# Antibody Fv against the C-terminal domain of a Chloroflexota AMP-binding enzyme

The binder covered a patch of mixed character: strand residues offering an acid and polar groups, a glycine-rich loop with an exposed aromatic ring, and a tryptophan beside another acid. The target was an AMP-binding enzyme C-terminal domain-containing protein from Chloroflexota, and the binder was an antibody Fv. Every structure and every binding outcome here came from computation; none was measured, and whether any design truly binds is unknown.

Target sequence: MIVSGGENIYPKVIEEVLFKHPAVADAAVIGIPDQEWGEAVKAVVQLHKGASATENELIQHCRGQVGGFELPKSVDFTDTLPRNPSGKVLKRELREPYREGQGRRVAGS

Starting design, heavy and light variable domains: VH: EVQLQQSGAELVKPGASVKLSCTSSGFTITDSYIQWVKQRPEEGLEWIGRINAYRGSAKYDPKFQGKATITVDTSSNTAYLQLNSLTSEDTALYYCTRHSFENPRKDIYWGQGTLVTVSA VL: DIQMTQSPASLSASVGETVTITCRASGNIDNGLSWFQQKQGKSPQLLVYSASKLADGVPSRFSGSGSGTQYSLKINSLQPEDFGTYYCQHFGSVSWTFGGGTKLEIK

A model of the two together, with the target as the first chain:
Amino acid sequence: MIVSGGENIYPKVIEEVLFKHPAVADAAVIGIPDQEWGEAVKAVVQLHKGASATENELIQHCRGQVGGFELPKSVDFTDTLPRNPSGKVLKRELREPYREGQGRRVAGS
Amino acid sequence: EVQLQQSGAELVKPGASVKLSCTSSGFTITDSYIQWVKQRPEEGLEWIGRINAYRGSAKYDPKFQGKATITVDTSSNTAYLQLNSLTSEDTALYYCTRHSFENPRKDIYWGQGTLVTVSA
Amino acid sequence: DIQMTQSPASLSASVGETVTITCRASGNIDNGLSWFQQKQGKSPQLLVYSASKLADGVPSRFSGSGSGTQYSLKINSLQPEDFGTYYCQHFGSVSWTFGGGTKLEIK
């Protein structure tokens, strides 16, 4: 669960929409620290080999399919998502680069 | 332009209920939180609650649990505040406010207020 | 729930003076606070959002500051039009709590 702008946001809602995009092979949605939002919604996306999509394209894909309050503020691309042996994404590992201090690192993502 | 038009003043008897409206123009209400705020005469602002107009889910100050019900009708771009079991303590000016999802701390618009007078 | 304690409850000051109004939160609110001005008979208007950012059209004699649990609104060189009541509001995940208000009167 992510808390952004005073709202509880559920990553699965956004992840399901991202999976509908034909370029998306895998996706995880996390909250990262943010001065304006408390937490900012970030998607971490693995594209299919040979596929292309931009950050803005994926954000616009979500627009109208999720509420404006839960729209990703940013998208990072990765070659692979970390998973445990049961297949669950290790979201703590995805969040770890952003937990050091508040400010620039959160806004720079 | 963004505007909130609130329903007219109400004069009601103790024990009754009232339903106030807050109609939006210049934006689609589903892009917004709608807050309701109470202000008794010569008193401060009290937060009643808010609704996520996309999700239809409301949150309330504990003081207003059971007293207030906040709803939205997206087809008419209107939010509502229902107040039950009215007493003299409910005599107040009631504001609705709109907060954009884009920037809910900055993009804030206030309605003109609706006066509710509870009198025997 | 976060409680907001605003002080002072009332304040008298002369034109040209500098005044400071404070809000203390019962827990860390991470700059999730706005300041409003309400003139008699009018709806409140936003002055400062996110603790320190001026809303559009607000004179630069207004400034917000603070972090964590302690926040302030400062009005430099008070003008006659600054009369009214000032409120802070926290925008939390559970509640959007107001401070008790500060009534500012010109002496």

Numbering is sequential along each chain, not an antibody scheme. At the start, the heavy chain reached target Glu7 through Tyr33, Arg50, Asn52 and Arg55, while light-chain Ser50 and Lys53 reached target Glu36. Each candidate below was compared with the working design, the best found up to that point.

## The Phe69 loop, Trp37 and Glu7

The first candidate combined three heavy-chain CDR-H3 swaps: Phe101Leu, Glu102Asp and Arg105His. Phe101 packed against target Gly68 and Phe69, Glu102 made only slight contact with Trp37, and Arg105 hydrogen-bonded to the backbone of Glu36. With all three in place, predicted binding went down sharply, and the working design stayed. The model could not place this variant reliably, so its new contacts are unknown. Losing an aromatic ring next to Phe69 may have contributed, but the swaps were not separated.

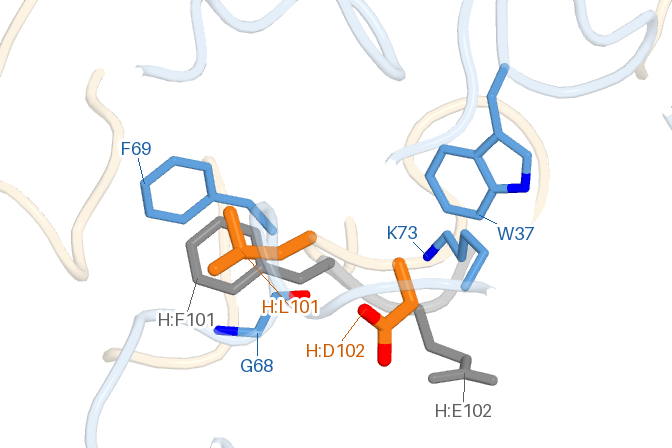
Heavy-chain Phe101Leu and Glu102Asp laid onto the earlier design's pose, with old side chains gray, new ones orange, and target Trp37, Gly68, Phe69 and Lys73 blue. Dashes in these pictures mark polar contacts in a single prediction; only those that persist from model to model count as bonds in the text.

The next candidate paired heavy-chain Tyr54Arg, in CDR-H2, with Phe101Leu. Tyr54 lay over target Val66, Gly67 and Phe69, next to the surface held by Phe101. Of the two designs, the predicted better binder was the working design, by a wide margin, so it was kept. Again no dependable pose emerged. Both swaps removed an aromatic ring from a largely nonpolar surface, a plausible cause that could not be assigned to either one.

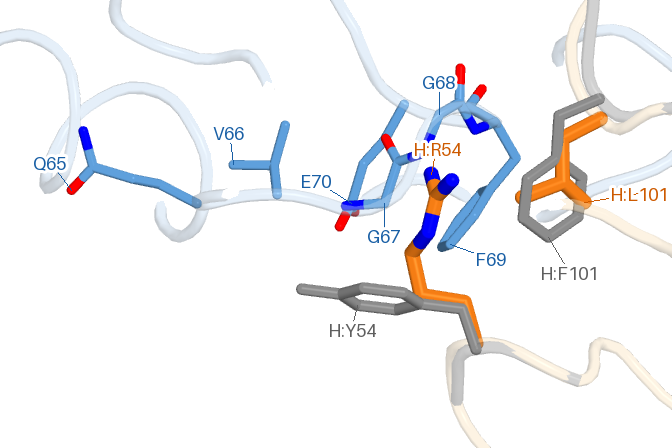
Heavy-chain Tyr54Arg and Phe101Leu laid onto the earlier design's pose, near target Gln65, Val66, Gly67, Gly68, Phe69 and Glu70.

Another candidate carried heavy-chain Tyr33Ile, in CDR-H1, and Pro104Leu, in CDR-H3. Tyr33 hydrogen-bonded to and packed against target Glu7, while Pro104 rested on Trp37. For this pair, the predicted affinity declined, and the working design was unchanged. The pose was too uncertain to read. Isoleucine cannot hydrogen-bond to Glu7 through its side chain, which may explain part of the drop.

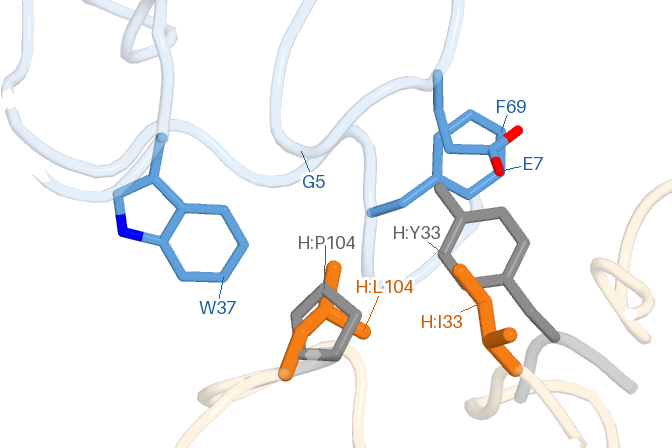
Heavy-chain Tyr33Ile and Pro104Leu, with target Gly5, Glu7, Trp37 and Phe69.

## Trp37 and the Gln35–Glu36 edge

A single swap followed at the same CDR-H3 position: heavy-chain Pro104Arg. Proline's contact was with target Trp37. The variant's engagement with the target was predicted to intensify, and it became the working design. Arg104 still packed against Trp37, so the contacts alone do not explain the gain. A positive charge near acidic Glu36 may have helped.

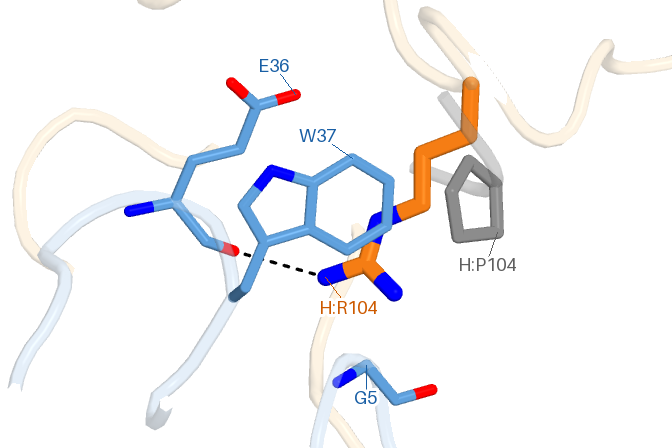
Heavy-chain Pro104Arg, with target Gly5, Glu36 and Trp37.

The next candidate joined heavy-chain His99Gln, in CDR-H3, to light-chain Asp30Asn, in CDR-L1. His99 had no steady contact with the target, and Asp30 only brushed Gln35. Together the swaps were predicted to make the binder hold the target much better, and both were carried forward. Neither new residue gained a notable contact of its own. Elsewhere, heavy-chain Arg104 and Arg105 formed salt bridges with Glu36, Arg105 giving up its backbone hydrogen bond there, and Lys59 hydrogen-bonded to the backbone of Gly6. Removing Asp30's negative charge near this acidic edge may have helped, but the two swaps were not tested apart.

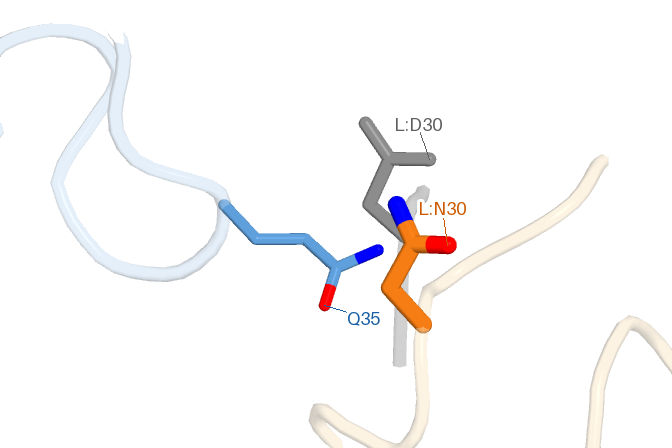
Light-chain Asp30Asn, with target Gln35.

## The Val66–Phe69 loop and Arg63

One candidate brought together heavy-chain Tyr54Ser and Glu102Ser with light-chain Asn30Ser. Tyr54 covered Val66, Gly67 and Phe69; Glu102 now formed a salt bridge with target Arg63; Asn30 lightly touched Gln35. Relative to the working design, the modelled interaction was far weaker, and the swaps were dropped. The pose shifted. Ser54 kept only Phe69, Ser102 lost Arg63, and Ser30 still grazed Gln35. Tyr33 lost its hydrogen bond to Glu7, although Arg50 gained one to the backbone of Gly5 and Asn52 packed against Glu7. The small, uncharged serines probably could not replace the tyrosine's surface or the glutamate's charge.

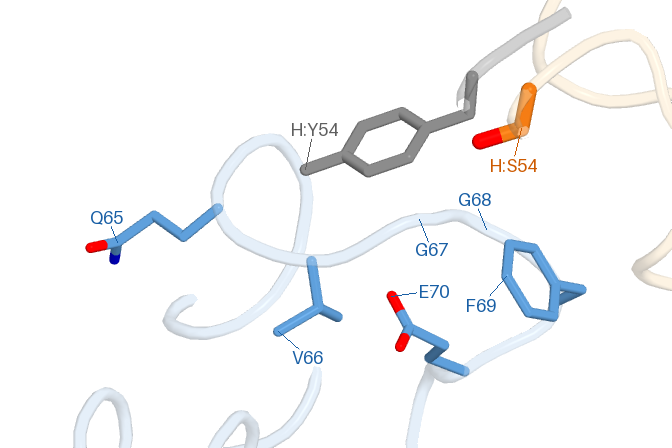
Heavy-chain Tyr54Ser, with target Gln65, Val66, Gly67, Gly68, Phe69 and Glu70.

A related candidate carried heavy-chain Tyr54Thr, Phe101Ile and Glu102Ser. The original residues covered the Val66–Phe69 loop with two aromatic rings and paired with Arg63 through the acid. Predicted binding went down by a large margin, leaving the working design in place. No trustworthy pose was available for the new side chains. The loss of both rings and the acid is a reasonable explanation, without showing which mattered most.

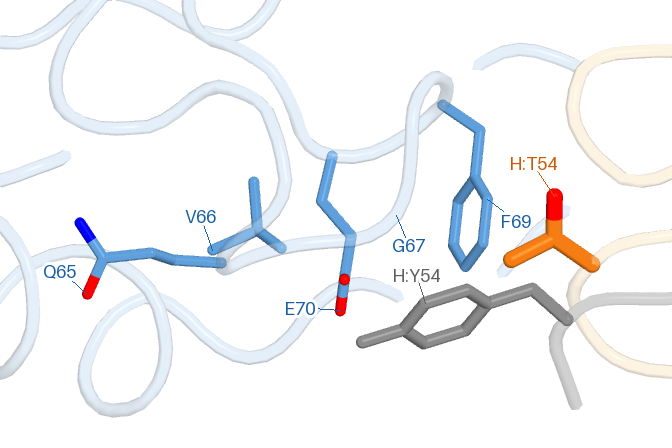
Heavy-chain Tyr54Thr, with target Gln65, Val66, Gly67, Phe69 and Glu70.

## The light-chain side: Glu36, Trp37 and Gly5–Gly6

This candidate combined heavy-chain Ser57Thr, in CDR-H2, and Arg105Ser, in CDR-H3, with light-chain Phe91Tyr, in CDR-L3. Ser57 and Phe91 had no steady target contact, whereas Arg105 formed a salt bridge with Glu36. Of the two designs, the variant was the predicted better binder by a wide margin, and it became the working design. Tyr91 hydrogen-bonded to Glu36 and packed against Glu36 and Trp37. Ser105 hydrogen-bonded to both residues, while Thr57 remained without steady contact. Arg104 left Glu36 for hydrogen bonds to Ser4 and its backbone, and Arg50 gained one to the backbone of Gly5. Tyrosine's added hydroxyl suits the polar acid beside Trp37, though the gain belonged to the set.

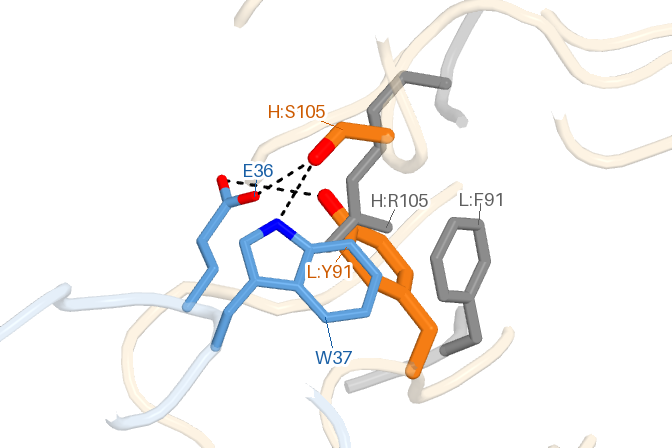
Heavy-chain Arg105Ser and light-chain Phe91Tyr, with target Glu36 and Trp37.

Next came a single swap, light-chain Ser93Thr, in CDR-L3. Ser93 made slight contact with target Gly5 and Gly6. The predicted affinity held steady, and the working design was retained. Thr93 touched the same glycines just as lightly, consistent with a small change between two hydroxyl-bearing side chains.

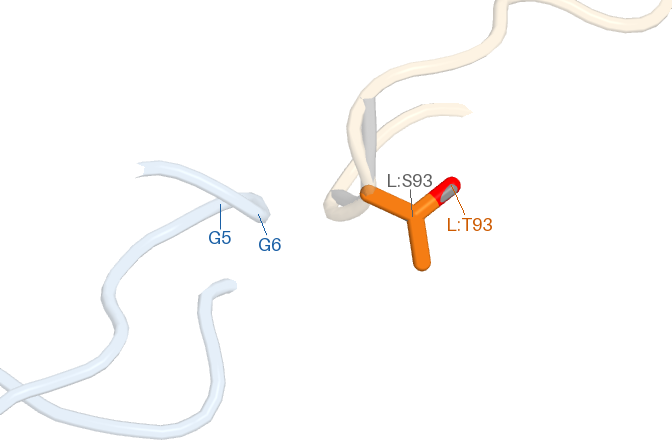
Light-chain Ser93Thr, with target Gly5 and Gly6.

## Ser4, Gly5 and Arg63

A candidate then combined heavy-chain Glu102Asp and Arg104Pro with light-chain Asn31Lys, in CDR-L1. Glu102 paired with Arg63, Arg104 hydrogen-bonded to Ser4 and its backbone while packing on Trp37, and Asn31 skimmed Gln35 and Glu36. Engagement with the target was predicted to fade, so the working design stood. Asp102 kept the salt bridge and Lys31 the same light touches, but Pro104 retained only Trp37. Tyr33 also stopped packing against Glu7. Proline's lack of a polar side chain may have cost the Ser4 contacts, though the three swaps were not isolated.

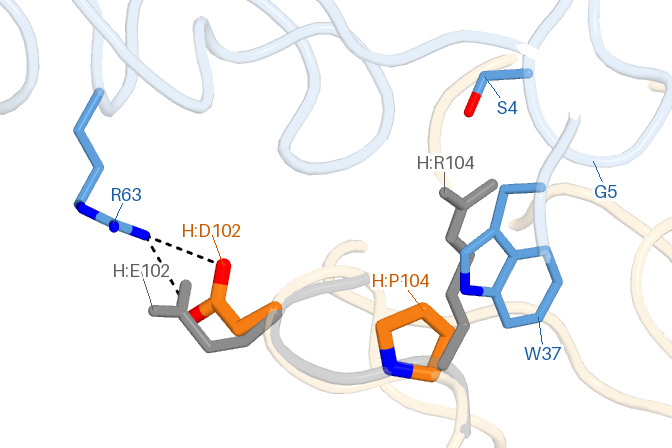
Heavy-chain Glu102Asp and Arg104Pro, with target Ser4, Gly5, Trp37 and Arg63.

Heavy-chain Arg50Ile, in CDR-H2, was tried alone. Arg50 formed a salt bridge with Glu7 and a hydrogen bond to the backbone of Gly5. The swap was predicted to make the binder hold the target worse, and it was not kept. Ile50 had no steady contact. The backbone of heavy-chain Glu102 gained a hydrogen bond to target Lys73, but light-chain Val94 lost its packing on Gly6. An uncharged side chain could not pair with Glu7, the likeliest reason for the decline.

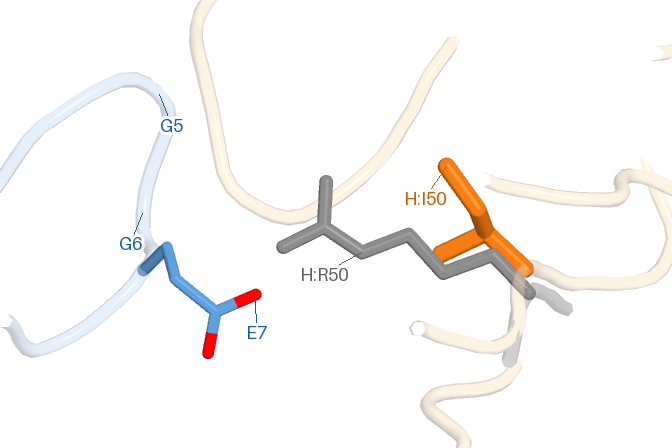
Heavy-chain Arg50Ile, with target Gly5, Gly6 and Glu7.

Another candidate carried heavy-chain Glu102Arg with light-chain Tyr91Leu and Val94Ala. Glu102 paired with Arg63, Tyr91 engaged Glu36 and Trp37, and Val94 packed on Gly6. The modelled interaction became much weaker than the working design's, which remained in place. Arg102 sat near Arg63 with the same charge, Leu91 lost steady contact, and Ala94 only grazed Gly5 and Gly6. Arg104 lost Ser4, and Ser105 lost its hydrogen bond to Trp37. New packing by Asn52 on Glu7 and light-chain Ser93 on Gly5 did not offset this. Repulsion between the arginines was one probable contributor among several changes.

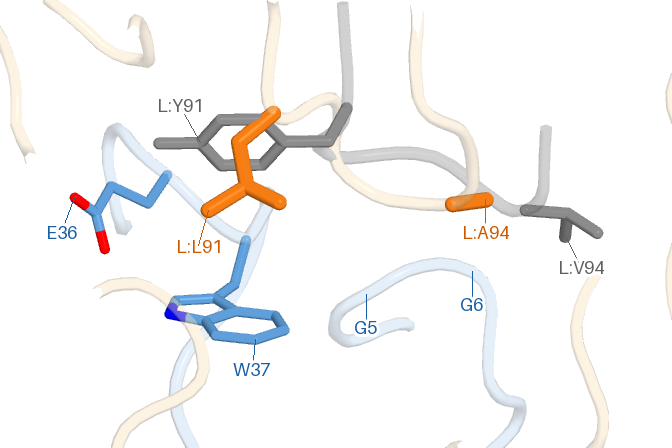
Light-chain Tyr91Leu and Val94Ala, with target Gly5, Gly6, Glu36 and Trp37.

## Glu7, Asn8 and the Phe69 ring

Heavy-chain Asn52Ile, in CDR-H2, was a single swap. Asn52 hydrogen-bonded to Glu7 and packed against Phe69. Predicted binding went down greatly, and the working design was kept. Ile52 packed on Glu7 without a hydrogen bond. Tyr33 moved its contacts from Glu7 to Phe69, and Tyr54 lost Val66. New salt bridges from Arg55 to Glu70 and Lys59 to Glu7 did not rescue the prediction. A nonpolar side chain beside an acid probably fitted poorly here.

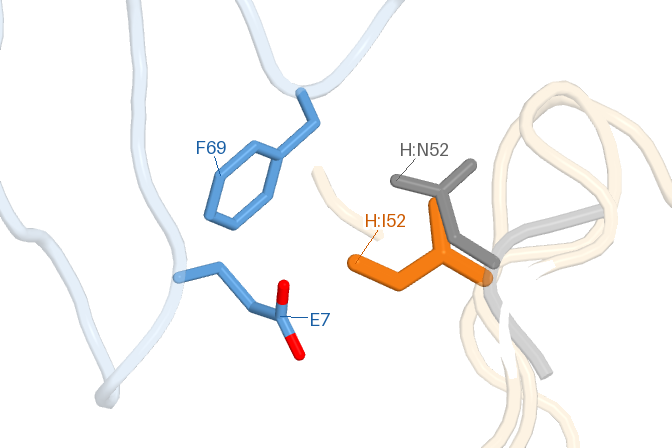
Heavy-chain Asn52Ile, with target Glu7 and Phe69.

The following candidate joined heavy-chain Arg55Lys and Arg104Pro to light-chain Asn31Lys. Arg55 formed a salt bridge with Glu7, hydrogen-bonded to the backbone of Asn8 and packed on Phe69; Arg104 held Ser4 and Trp37; Asn31 lightly met Gln35 and Glu36. The predicted better binder was the working design, which was kept. Lys55 preserved the salt bridge and Phe69 packing but not the Asn8 bond. Pro104 kept only Trp37, and Lys31 packed on Gln35. Tyr33 and Asn52 also lost packing on Glu7 and Phe69, respectively. Fewer polar contacts may explain the decline, but no single swap can be blamed.

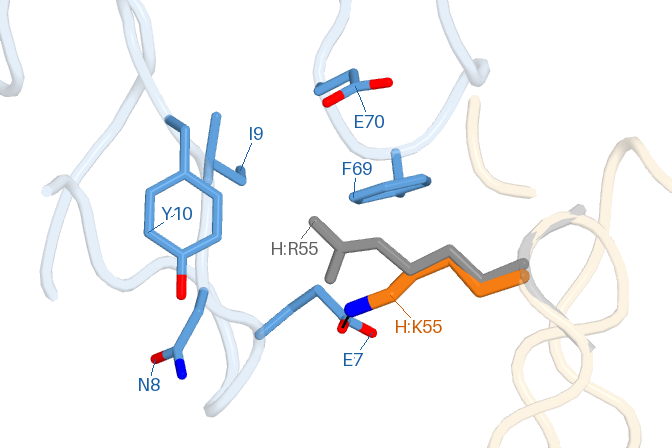
Heavy-chain Arg55Lys, with target Glu7, Asn8, Ile9, Tyr10, Phe69 and Glu70.

The final candidate paired heavy-chain Arg55Ile with light-chain Asn31Leu. Arg55 still linked Glu7, the Asn8 backbone and Phe69, while Asn31 made only light contact with Gln35 and Glu36. The predicted affinity declined steeply, and neither swap was adopted. Ile55 kept Phe69 but lost both polar partners; Leu31 touched the same residues as before. Loss of the positive charge facing Glu7 was a likely contributor.

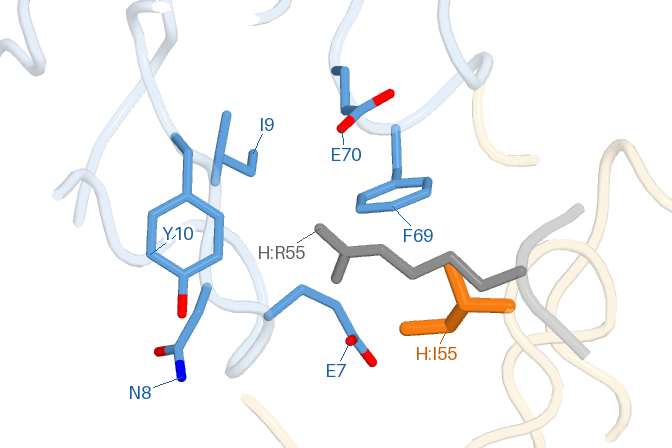
Heavy-chain Arg55Ile, with target Glu7, Asn8, Ile9, Tyr10, Phe69 and Glu70.

## The completed interface

The overall best was the working design reached with Ser57Thr, Arg105Ser and light-chain Phe91Tyr, which also carried Pro104Arg, His99Gln and light-chain Asp30Asn. It was predicted to bind far better than the starting design.

Final design, heavy and light variable domains: VH: EVQLQQSGAELVKPGASVKLSCTSSGFTITDSYIQWVKQRPEEGLEWIGRINAYRGTAKYDPKFQGKATITVDTSSNTAYLQLNSLTSEDTALYYCTRQSFENRSKDIYWGQGTLVTVSA VL: DIQMTQSPASLSASVGETVTITCRASGNINNGLSWFQQKQGKSPQLLVYSASKLADGVPSRFSGSGSGTQYSLKINSLQPEDFGTYYCQHYGSVSWTFGGGTKLEIK

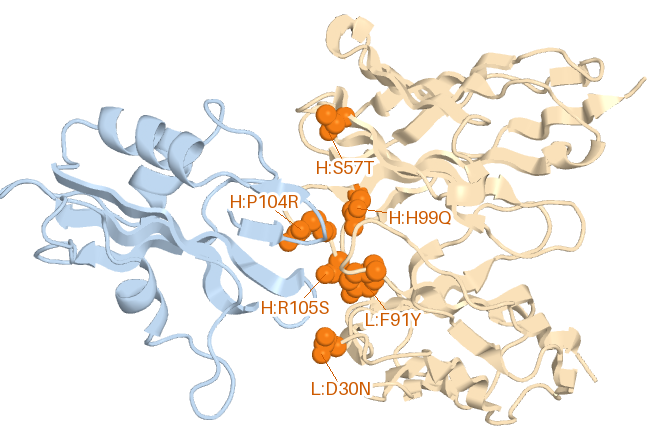
The whole final complex, with the target pale blue, the binder pale orange, and side chains that differ from the start shown as orange spheres.

## What this target wants from a binder

The predictions favored polar and positively charged heavy-chain side chains around target Glu7. Arg50 and Asn52 had the clearest support, because isoleucine was tested alone at each. Arg55 also appeared valuable, and Tyr33 probably so, but their replacements came with other swaps.

Over the Val66–Phe69 loop, the predictions favored keeping aromatic Tyr54 and Phe101. Every smaller or nonaromatic replacement accompanied a large predicted loss, though never in isolation. An acid at heavy-chain 102 suited Arg63; arginine there risked like-charge repulsion.

Around Trp37 and Glu36, Arg104 had support as a single swap from proline. Light-chain Tyr91 and heavy-chain Ser105 looked favorable as part of a set, while light-chain Ser93 tolerated threonine. The main things to avoid were nonpolar side chains facing Glu7, loss of the rings over Phe69, and positive charge beside Arg63.